# Mutating a nanobody at its target interface

The target is a Plasmodium falciparum erythrocyte membrane protein-1 N-terminal segment domain-containing protein from the Patescibacteria group.

Target sequence, possibly a single domain: MSFFKNFLMKKLLKSKMKDIPEAEQEKMLNAIEKNPDFFQNIASEVQAKMKEGKDQMTATMEVMQKHQDELKKIMNN

Starting nanobody binder, numbered sequentially along the chain: QVQLVETGGGLVQPGGSLRLSCTASGFTFSDYAMNWVRQAPGKGLEWLSRISRDGSTTKYADSVKGRFTISRDNAKNTLYLQMNSLQPDDTAVYFCARFTTIGDGAIDFEPSWGQGTQVTVSS

The two are predicted to dock like this:
Amino acid sequence: MSFFKNFLMKKLLKSKMKDIPEAEQEKMLNAIEKNPDFFQNIASEVQAKMKEGKDQMTATMEVMQKHQDELKKIMNN
Amino acid sequence: QVQLVETGGGLVQPGGSLRLSCTASGFTFSDYAMNWVRQAPGKGLEWLSRISRDGSTTKYADSVKGRFTISRDNAKNTLYLQMNSLQPDDTAVYFCARFTTIGDGAIDFEPSWGQGTQVTVSS
């Protein structure tokens, strides 16, 4: 159940990352696969900011900045 | 090393226009979507616009739609922002930026930024 859900999410996310090199796509996908609860929390915080009226890009930038230290640990293998 | 250098800022009267440029080096510019972001005094970052790596797709924040136009010249490694109908609320430091994105969301712990260029709209 969890594995199948992550596989479908991975395919959807990869299709939305066409504007970056393949190696960077795979690095991001691995981070999401290995840290699903963290990225679910990120998504929830972004949605909350968008409900406040912020566009998705601004909301994502703010949430990413808030979690910058943990993101660096996760993305650094 | 990734370098992004913004130019073209300055002082302009309300209703005026400016064109910002951003020269990129240290990476394959044509492989990446590029963005403009601004930061007004005492405020957080505000995303303004994105352009796909080949320039075929653009998106704008509602606050600038219809007034600002993003473009790029991949042969010159240069990103542009044409800003028209400027108002005092547009006063900010403007940055060009490279983000890793998923769809319309910026997901990048190491975005690349320029130094920024100051735009001041005042009578």
């Amino acid at each position: 159940m969890s594995f199948f859900k992550n596989f479908l999410m991975k395919k959807l996310l990869k299709s939305k990352m066409k504007d970056i090199p393949e190696a960077e796509q795979e690095k991001m996908l691995n981070a999401i696969e290995k840290n699903p609860d963290f990225f679910q929390n990120i998504a929830s915080e972004v949605q909350a900011k968008m409900k406040e009226g912020k566009d998705q890009m601004t909301a994502t930038m703010e949430v990413m900045q808030k979690h910058q230290d943990e993101l660096k640990k996760i993305m650094n293998n | 090393q990734v370098q992004l250098v913004e130019t073209g800022g300055g002082l302009v009267q309300p209703g005026g226009s400016l064109r910002l440029s951003c020269t990129a080096s240290g990476f394959t510019f044509s492989d990446y979507a590029m963005n403009w972001v601004r930061q007004a005094p005492g405020k957080g970052l505000e995303w303004l616009s994105r352009i796909s790596r080949d320039g075929s797709t653009t998106k704008y924040a509602d606050s600038v739609k219809g007034r600002f136009t993003i473009s790029r010249d991949n042969a010159k490694n240069t990103l542009y922002l044409q800003m028209n109908s400027l108002q005092p609320d547009d006063t900010a430091v403007y940055f060009c930026a490279r983000f890793t994105t998923i769809g319309d969301g910026a997901i990048d712990f190491e975005p690349s930024w320029g130094q920024g260029t100051q735009v001041t709209v005042s009578s």

All structures and binding changes here are computational predictions, not experimental observations.

## CDR1 and the other binding loops

Design 1. How is binding affected by the binder mutations Tyr32Leu and Ile107Arg?

Result: Negatively, by prediction. In the parent sequence, the best so far, binder Tyr32 rests against target Ile20 and Pro21 and hydrogen-bonds to Glu24, while binder Ile107 meets target Met64. The variant cannot be placed reliably, so its contacts are unknown.

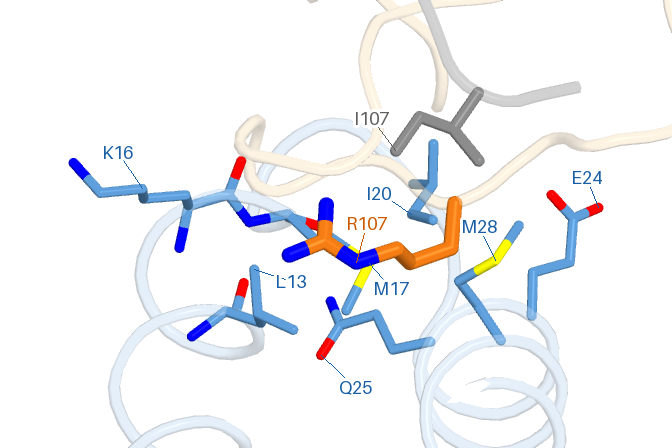
Ile107Arg laid onto the parent's pose near target Met17, Ile20 and Met28, with the old side chain gray, the new orange and target residues blue. Here and below, any dashes link polar atoms that lie close in one sampled model; the description keeps to bonds found in a majority of the models.

Design 2. Does binding go down after Tyr32Asp and Phe99Val?

Result: Yes, predicted binding goes down. The binder gives up aromatic rings facing target Pro21 and Met61, respectively. Lost nonpolar surface may matter, but no trustworthy pose shows this.

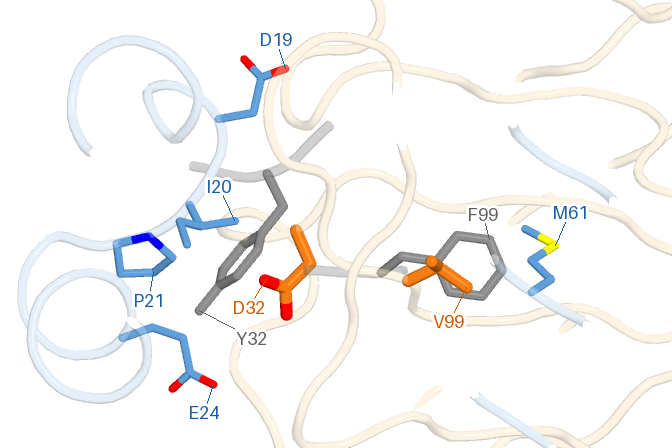
Tyr32Asp and Phe99Val with target Ile20, Pro21, Glu24 and Met61.

Design 3. Is Asp31Glu with Phe99Thr affinity-enhancing, affinity-reducing or neutral?

Result: Neutral, as modelled. The longer binder Glu31 settles against target Pro21, while binder position 99 leaves target Met61 and binder Ala106 leaves target Thr60. Gains and losses may cancel.

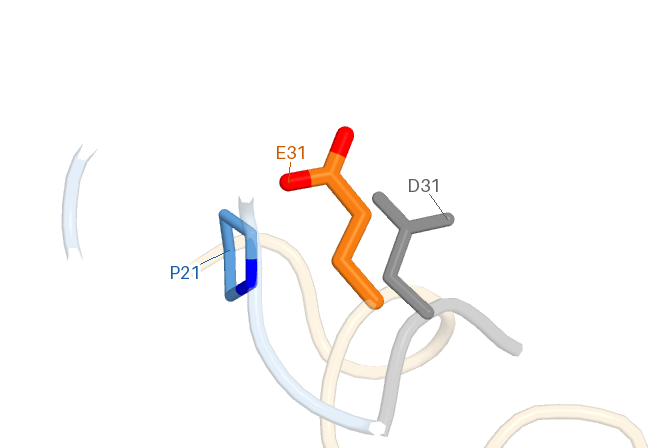
Asp31Glu beside target Pro21.

Design 4. Would the nanobody bind better or worse after Thr100Pro?

Result: Neither; predicted binding is similar. Both residues at this CDR3 position lie against target Ile20 and Met28, suggesting that the threonine hydroxyl is dispensable.

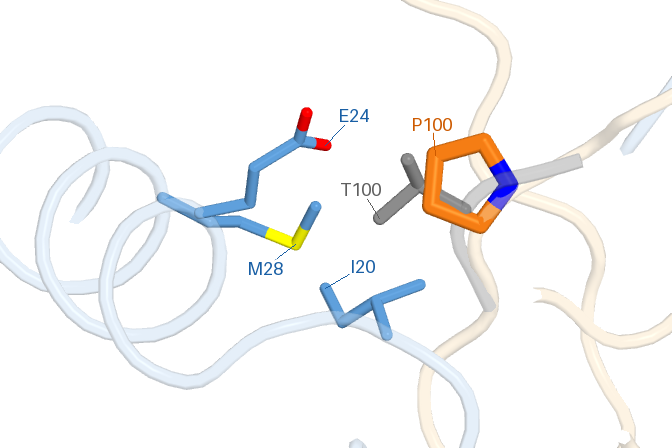
Thr100Pro with target Ile20, Glu24 and Met28.

Design 5. Would Arg53Ser and Ile102Val be worth keeping?

Result: Not especially; computed binding barely changes. In CDR2, binder Ser53 hydrogen-bonds to target Asp19 but lacks arginine's salt bridge there and its bond to the target Lys18 backbone. Binder Val102 keeps target Met17 while losing Leu13 and Lys16. These lost contacts seem to matter little here.

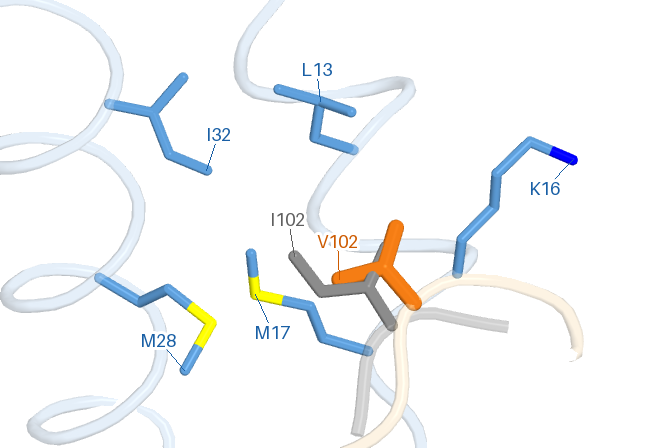
Ile102Val with target Leu13, Lys16 and Met17.

Design 6. How is binding affected by Asp31Gly?

Result: Hardly at all, in the model. Binder Asp31 only brushes the target loop from Asp19 to Pro21, and glycine still grazes Asp19, so there is probably little to lose. The starting nanobody remains the parent sequence.

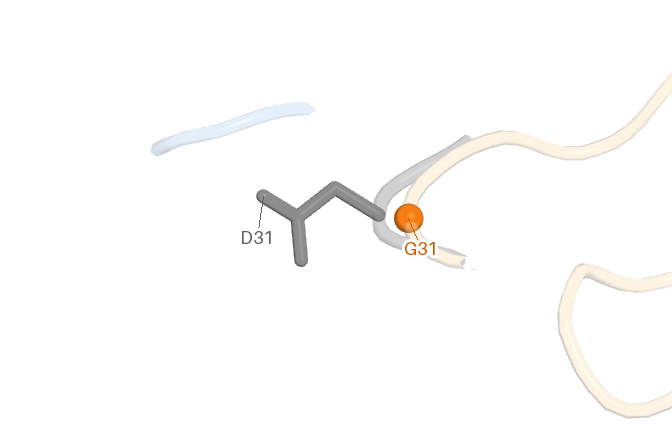
Asp31Gly, with no target residue close enough to draw.

## CDR3, CDR1 and the target helices

Design 7. Does binding go down after Phe109Ala?

Result: No, predicted binding goes up instead. Binder Ala109 keeps target Leu71 and Met75, adds Lys72, and hydrogen-bonds through its backbone to target Gln68. Binder Ala106 gains a backbone hydrogen bond to target Thr60 and binder Glu110 meets target Lys72, although binder Ile102 leaves target Leu13. The smaller side chain probably lets CDR3 sit closer to the helical surface. This becomes the parent sequence.

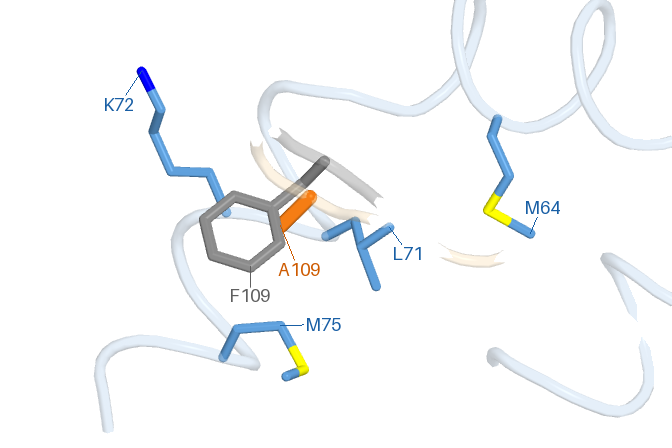
Phe109Ala with target Met64, Leu71, Lys72 and Met75.

Design 8. Is Asp31Asn affinity-enhancing, affinity-reducing or neutral?

Result: Neutral, by prediction. Like aspartate, asparagine merely skims target Asp19, Ile20 and Pro21, so charge at this peripheral position seems unimportant.

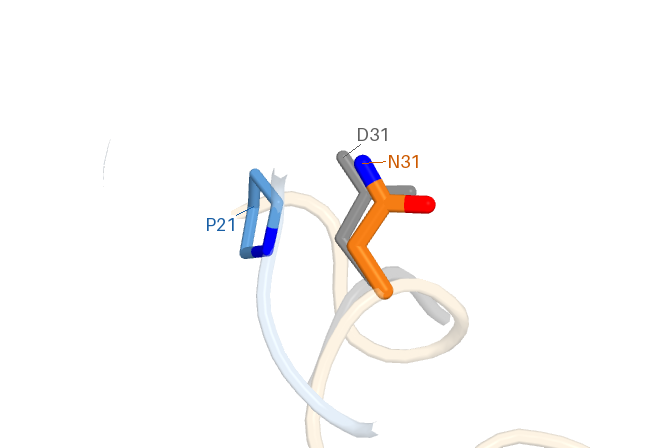
Asp31Asn beside target Pro21.

Design 9. Would binding be better or worse after Tyr32Ser and Asp104Tyr?

Result: Worse, the model indicates. Binder Ser32 loses target Pro21 and Glu24, while binder Tyr104 leans on target Gln56, which aspartate only grazed. The backbone hydrogen bonds to target Thr60 and Gln68 disappear, as does binder Ala106's contact with target Met61. Poorer CDR3 seating may be responsible, but neither mutation is isolated.

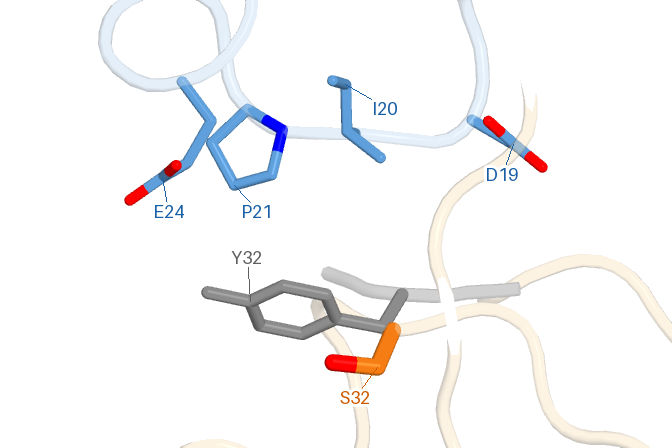
Tyr32Ser with target Asp19, Ile20, Pro21 and Glu24.

Design 10. Would Ala33Asn and Thr101Trp be worth keeping?

Result: No, predicted binding declines sharply. Binder Ala33 nestles against target Asp19, their backbones hydrogen-bonded, and binder Thr101 touches target Met57. Larger side chains might crowd these sites, but the variant has no dependable pose to confirm it.

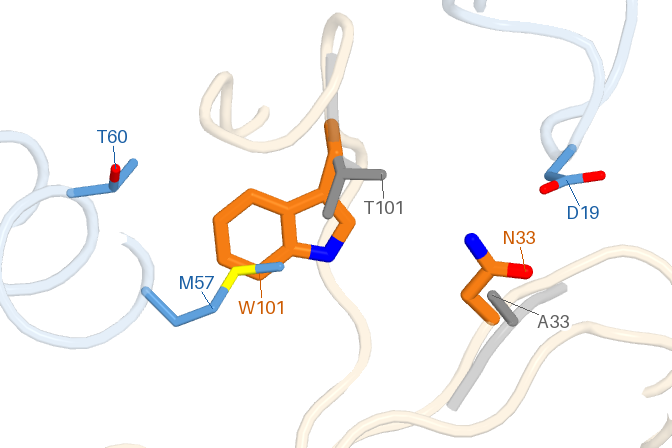
Ala33Asn and Thr101Trp with target Asp19, Met57 and Thr60.

Design 11. How is binding affected by Asp104Met and Glu110Gln?

Result: Negatively, as computed. Binder Met104 gains contact with target Gln56, but binder Gln110 scarcely reaches target Lys72. Binder Ala106 loses target Met61, and the backbone bonds to target Thr60 and Gln68 vanish again, perhaps outweighing the gain.

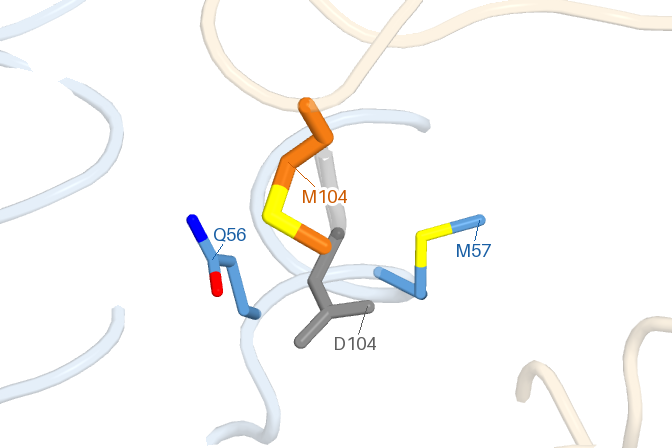
Asp104Met with target Gln56 and Met57.

Design 12. Does binding go down after Thr101Val and Pro111His?

Result: Yes, modelled binding goes down. Binder Val101 retains target Met57, and binder His111 presses against target Met64 and Gln68, where proline made little contact. Yet binder Ala106 and Ala109 lose their backbone bonds, and Ala106 leaves target Met61, suggesting a displaced loop.

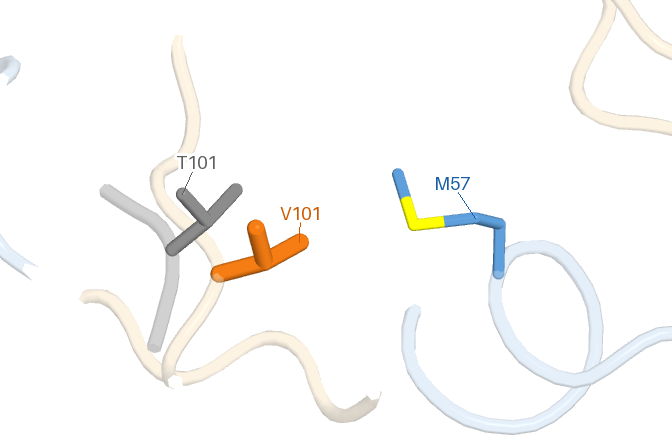
Thr101Val beside target Met57.

Design 13. Is Ile102Val with Ala109Phe affinity-enhancing, affinity-reducing or neutral?

Result: Affinity-reducing, by prediction. Binder Phe109 reaches target Met28 and Phe39 but forfeits Lys72 and the bond to Gln68. Binder Val102 loses target Lys16, as does the backbone of binder Gly103. Designs 5 and 7 make phenylalanine the likelier cause.

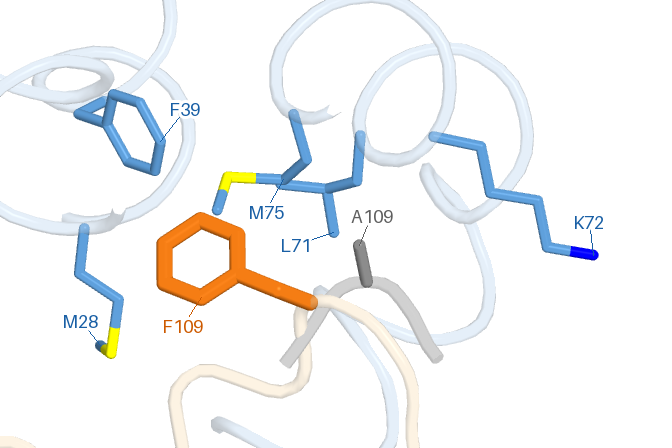
Ala109Phe with target Met28, Phe39, Leu71 and Met75.

Design 14. Would binding be better or worse after Ala109Phe and Glu110Met?

Result: It is expected to be worse. Binder Phe109 lies against target Met28 and Met75 without bonding to Gln68, and binder Met110 gives up target Lys72. Contacts gained elsewhere, including binder Ile107 with target Phe39, apparently do not compensate.

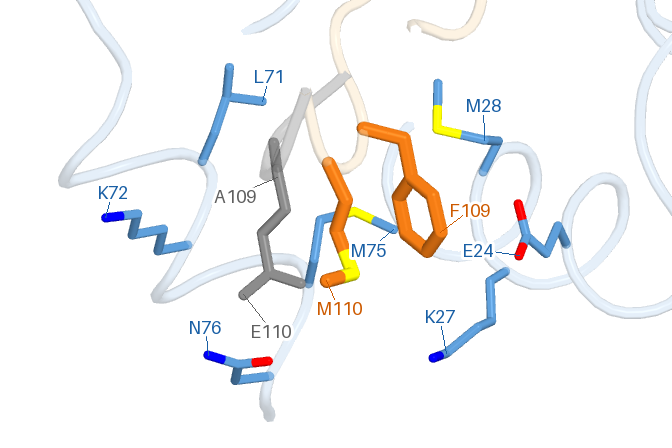
Ala109Phe and Glu110Met with target Met28, Leu71, Lys72 and Met75.

Design 15. Would Thr101Asp and Ile107Thr be worth keeping?

Result: No, computed binding declines. Binder Asp101 adds a hydrogen bond to target Gln56, but binder Thr107 lacks isoleucine's snug fit against target Met28 and Met64. Those methionines plausibly prefer a nonpolar partner. Backbone bonds to target Lys16 and Thr60 also go.

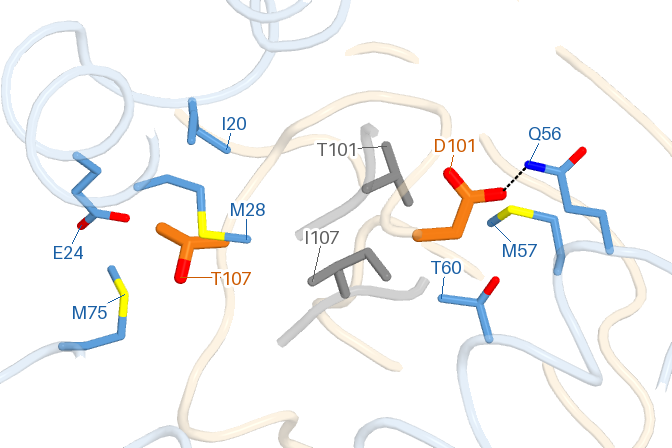
Thr101Asp and Ile107Thr with target Met28, Gln56, Met57 and Thr60, the old binder laid onto the new pose.

Design 16. How is binding affected by Asp104Ile and Asp108Ser?

Result: Negatively, in the model. Neither aspartate makes much contact; binder Ile104 now reaches target Ala43, Val46 and Gln47, while binder Ser108 stays marginal. The backbone bonds to target Lys16 and Thr60 are lost, suggesting that the new packing comes with a poorer loop position. The parent sequence still carries only Phe109Ala.

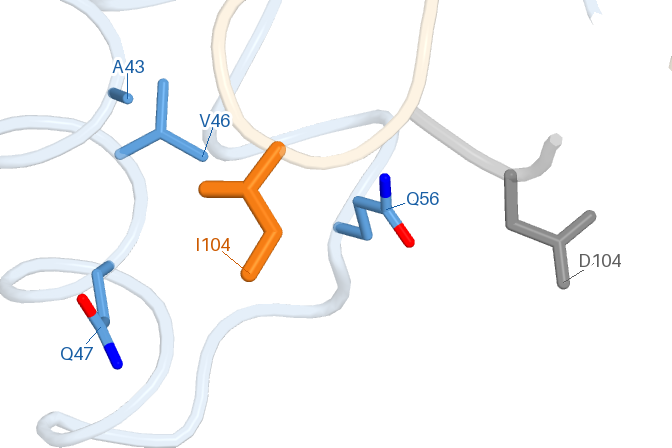
Asp104Ile with target Ala43, Val46, Gln47 and Gln56, the old binder laid onto the new pose.

## Around target Gln56 and Pro21

Design 17. Does binding go down after Tyr32Ala and Gly105Asn?

Result: No, it is predicted to rise. Binder Ala32 loses target Pro21 and Glu24, but binder Asn105 hydrogen-bonds to target Gln56 and fits against Gln56 and Thr60, which glycine only skimmed. Binder Ile102 trades target Lys16 for Met28. The amide's match to polar neighbours may drive the gain, though neither mutation is tested alone. Both enter the parent sequence.

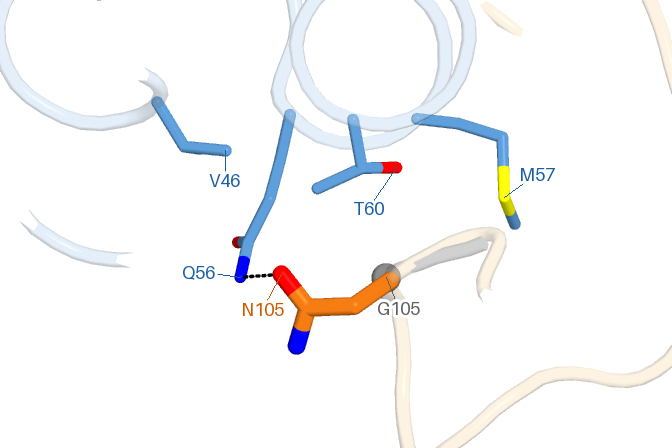
Gly105Asn with target Gln56, Met57 and Thr60.

Design 18. Is Asn105Ile with Ala106Gln affinity-enhancing, affinity-reducing or neutral?

Result: Strongly affinity-reducing, as modelled. Binder Ile105 keeps target Thr60, but its side chain cannot hydrogen-bond to Gln56. Binder Gln106 adds target Met64 yet loses the backbone bond to Thr60. Extra packing seems a poor substitute for these polar links.

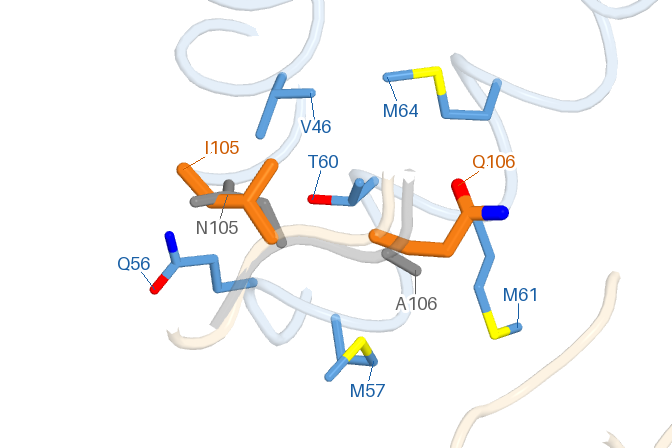
Asn105Ile and Ala106Gln with target Gln56, Thr60, Met61 and Met64.

Design 19. Would binding be better or worse after Arg53Lys and Thr100Tyr?

Result: Better, by prediction. Binder Tyr100 spans target Ile20, Pro21 and Glu24, where threonine met only Ile20. Binder Lys53 lacks even arginine's faint contacts, and binder Asn105 packs less against target Gln56 while keeping its hydrogen bond. The ring plausibly helps by covering surface vacated by binder Tyr32, although its effect is not isolated. Both mutations are kept.

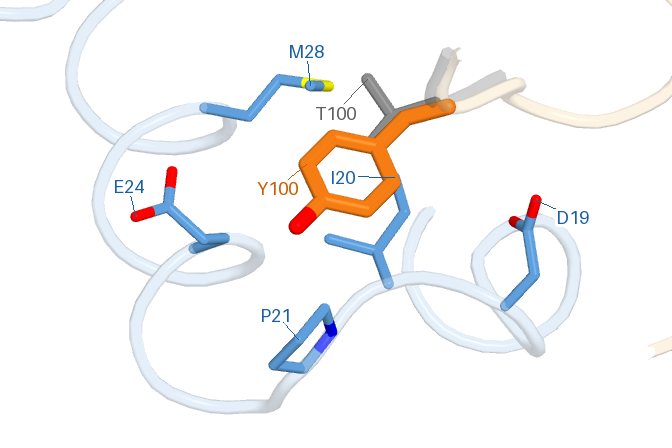
Thr100Tyr with target Ile20, Pro21 and Glu24.

## The whole interface

Design 19 is the best overall, carrying Tyr32Ala, Arg53Lys, Thr100Tyr, Gly105Asn and Phe109Ala. Its predicted binding is far better than the starting nanobody's, with moderate confidence in the modelled interface.

Final sequence: QVQLVETGGGLVQPGGSLRLSCTASGFTFSDAAMNWVRQAPGKGLEWLSRISKDGSTTKYADSVKGRFTISRDNAKNTLYLQMNSLQPDDTAVYFCARFYTIGDNAIDAEPSWGQGTQVTVSS

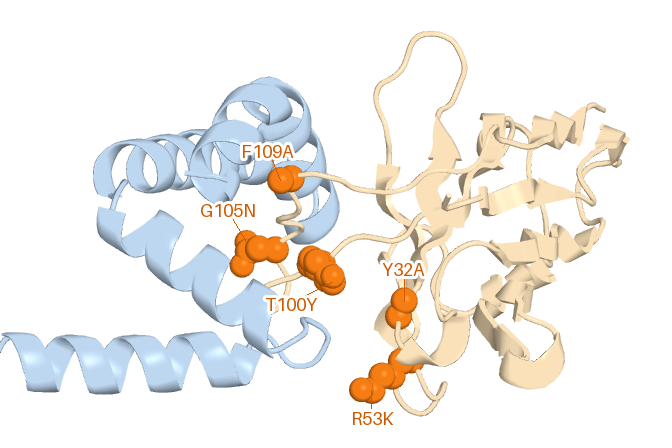
The final complex, with the target pale blue, the binder pale orange and side chains that differ from the start as orange spheres.

The predictions favor a binder that covers the target's methionines with largely nonpolar surface. Binder framework residues Val37, Leu45 and Trp47, never varied here, join Phe99 and Thr101 over target Met57 and Met61, while binder Ile102 and Ile107 cover target Met17, Met28 and Met64.

The clearest preference is for alanine over phenylalanine at binder position 109, with its backbone bonded to target Gln68. Paired mutations also suggest a small residue at binder position 106 beside target Thr60, an amide at 105 for target Gln56, an aromatic ring at 100 over target Ile20 and Pro21, and glutamate at 110 for a salt bridge to target Lys72. Binder positions 31 and 53 appear tolerant, and Tyr32 can be spared in some combinations.

The predictions disfavor combinations that add bulk at binder positions 33 and 101, make 107 polar, or put a large hydrophobic residue at 104. Above all, they argue against adding side-chain contact at the cost of CDR3's backbone hydrogen bonds to target Lys16, Thr60 and Gln68.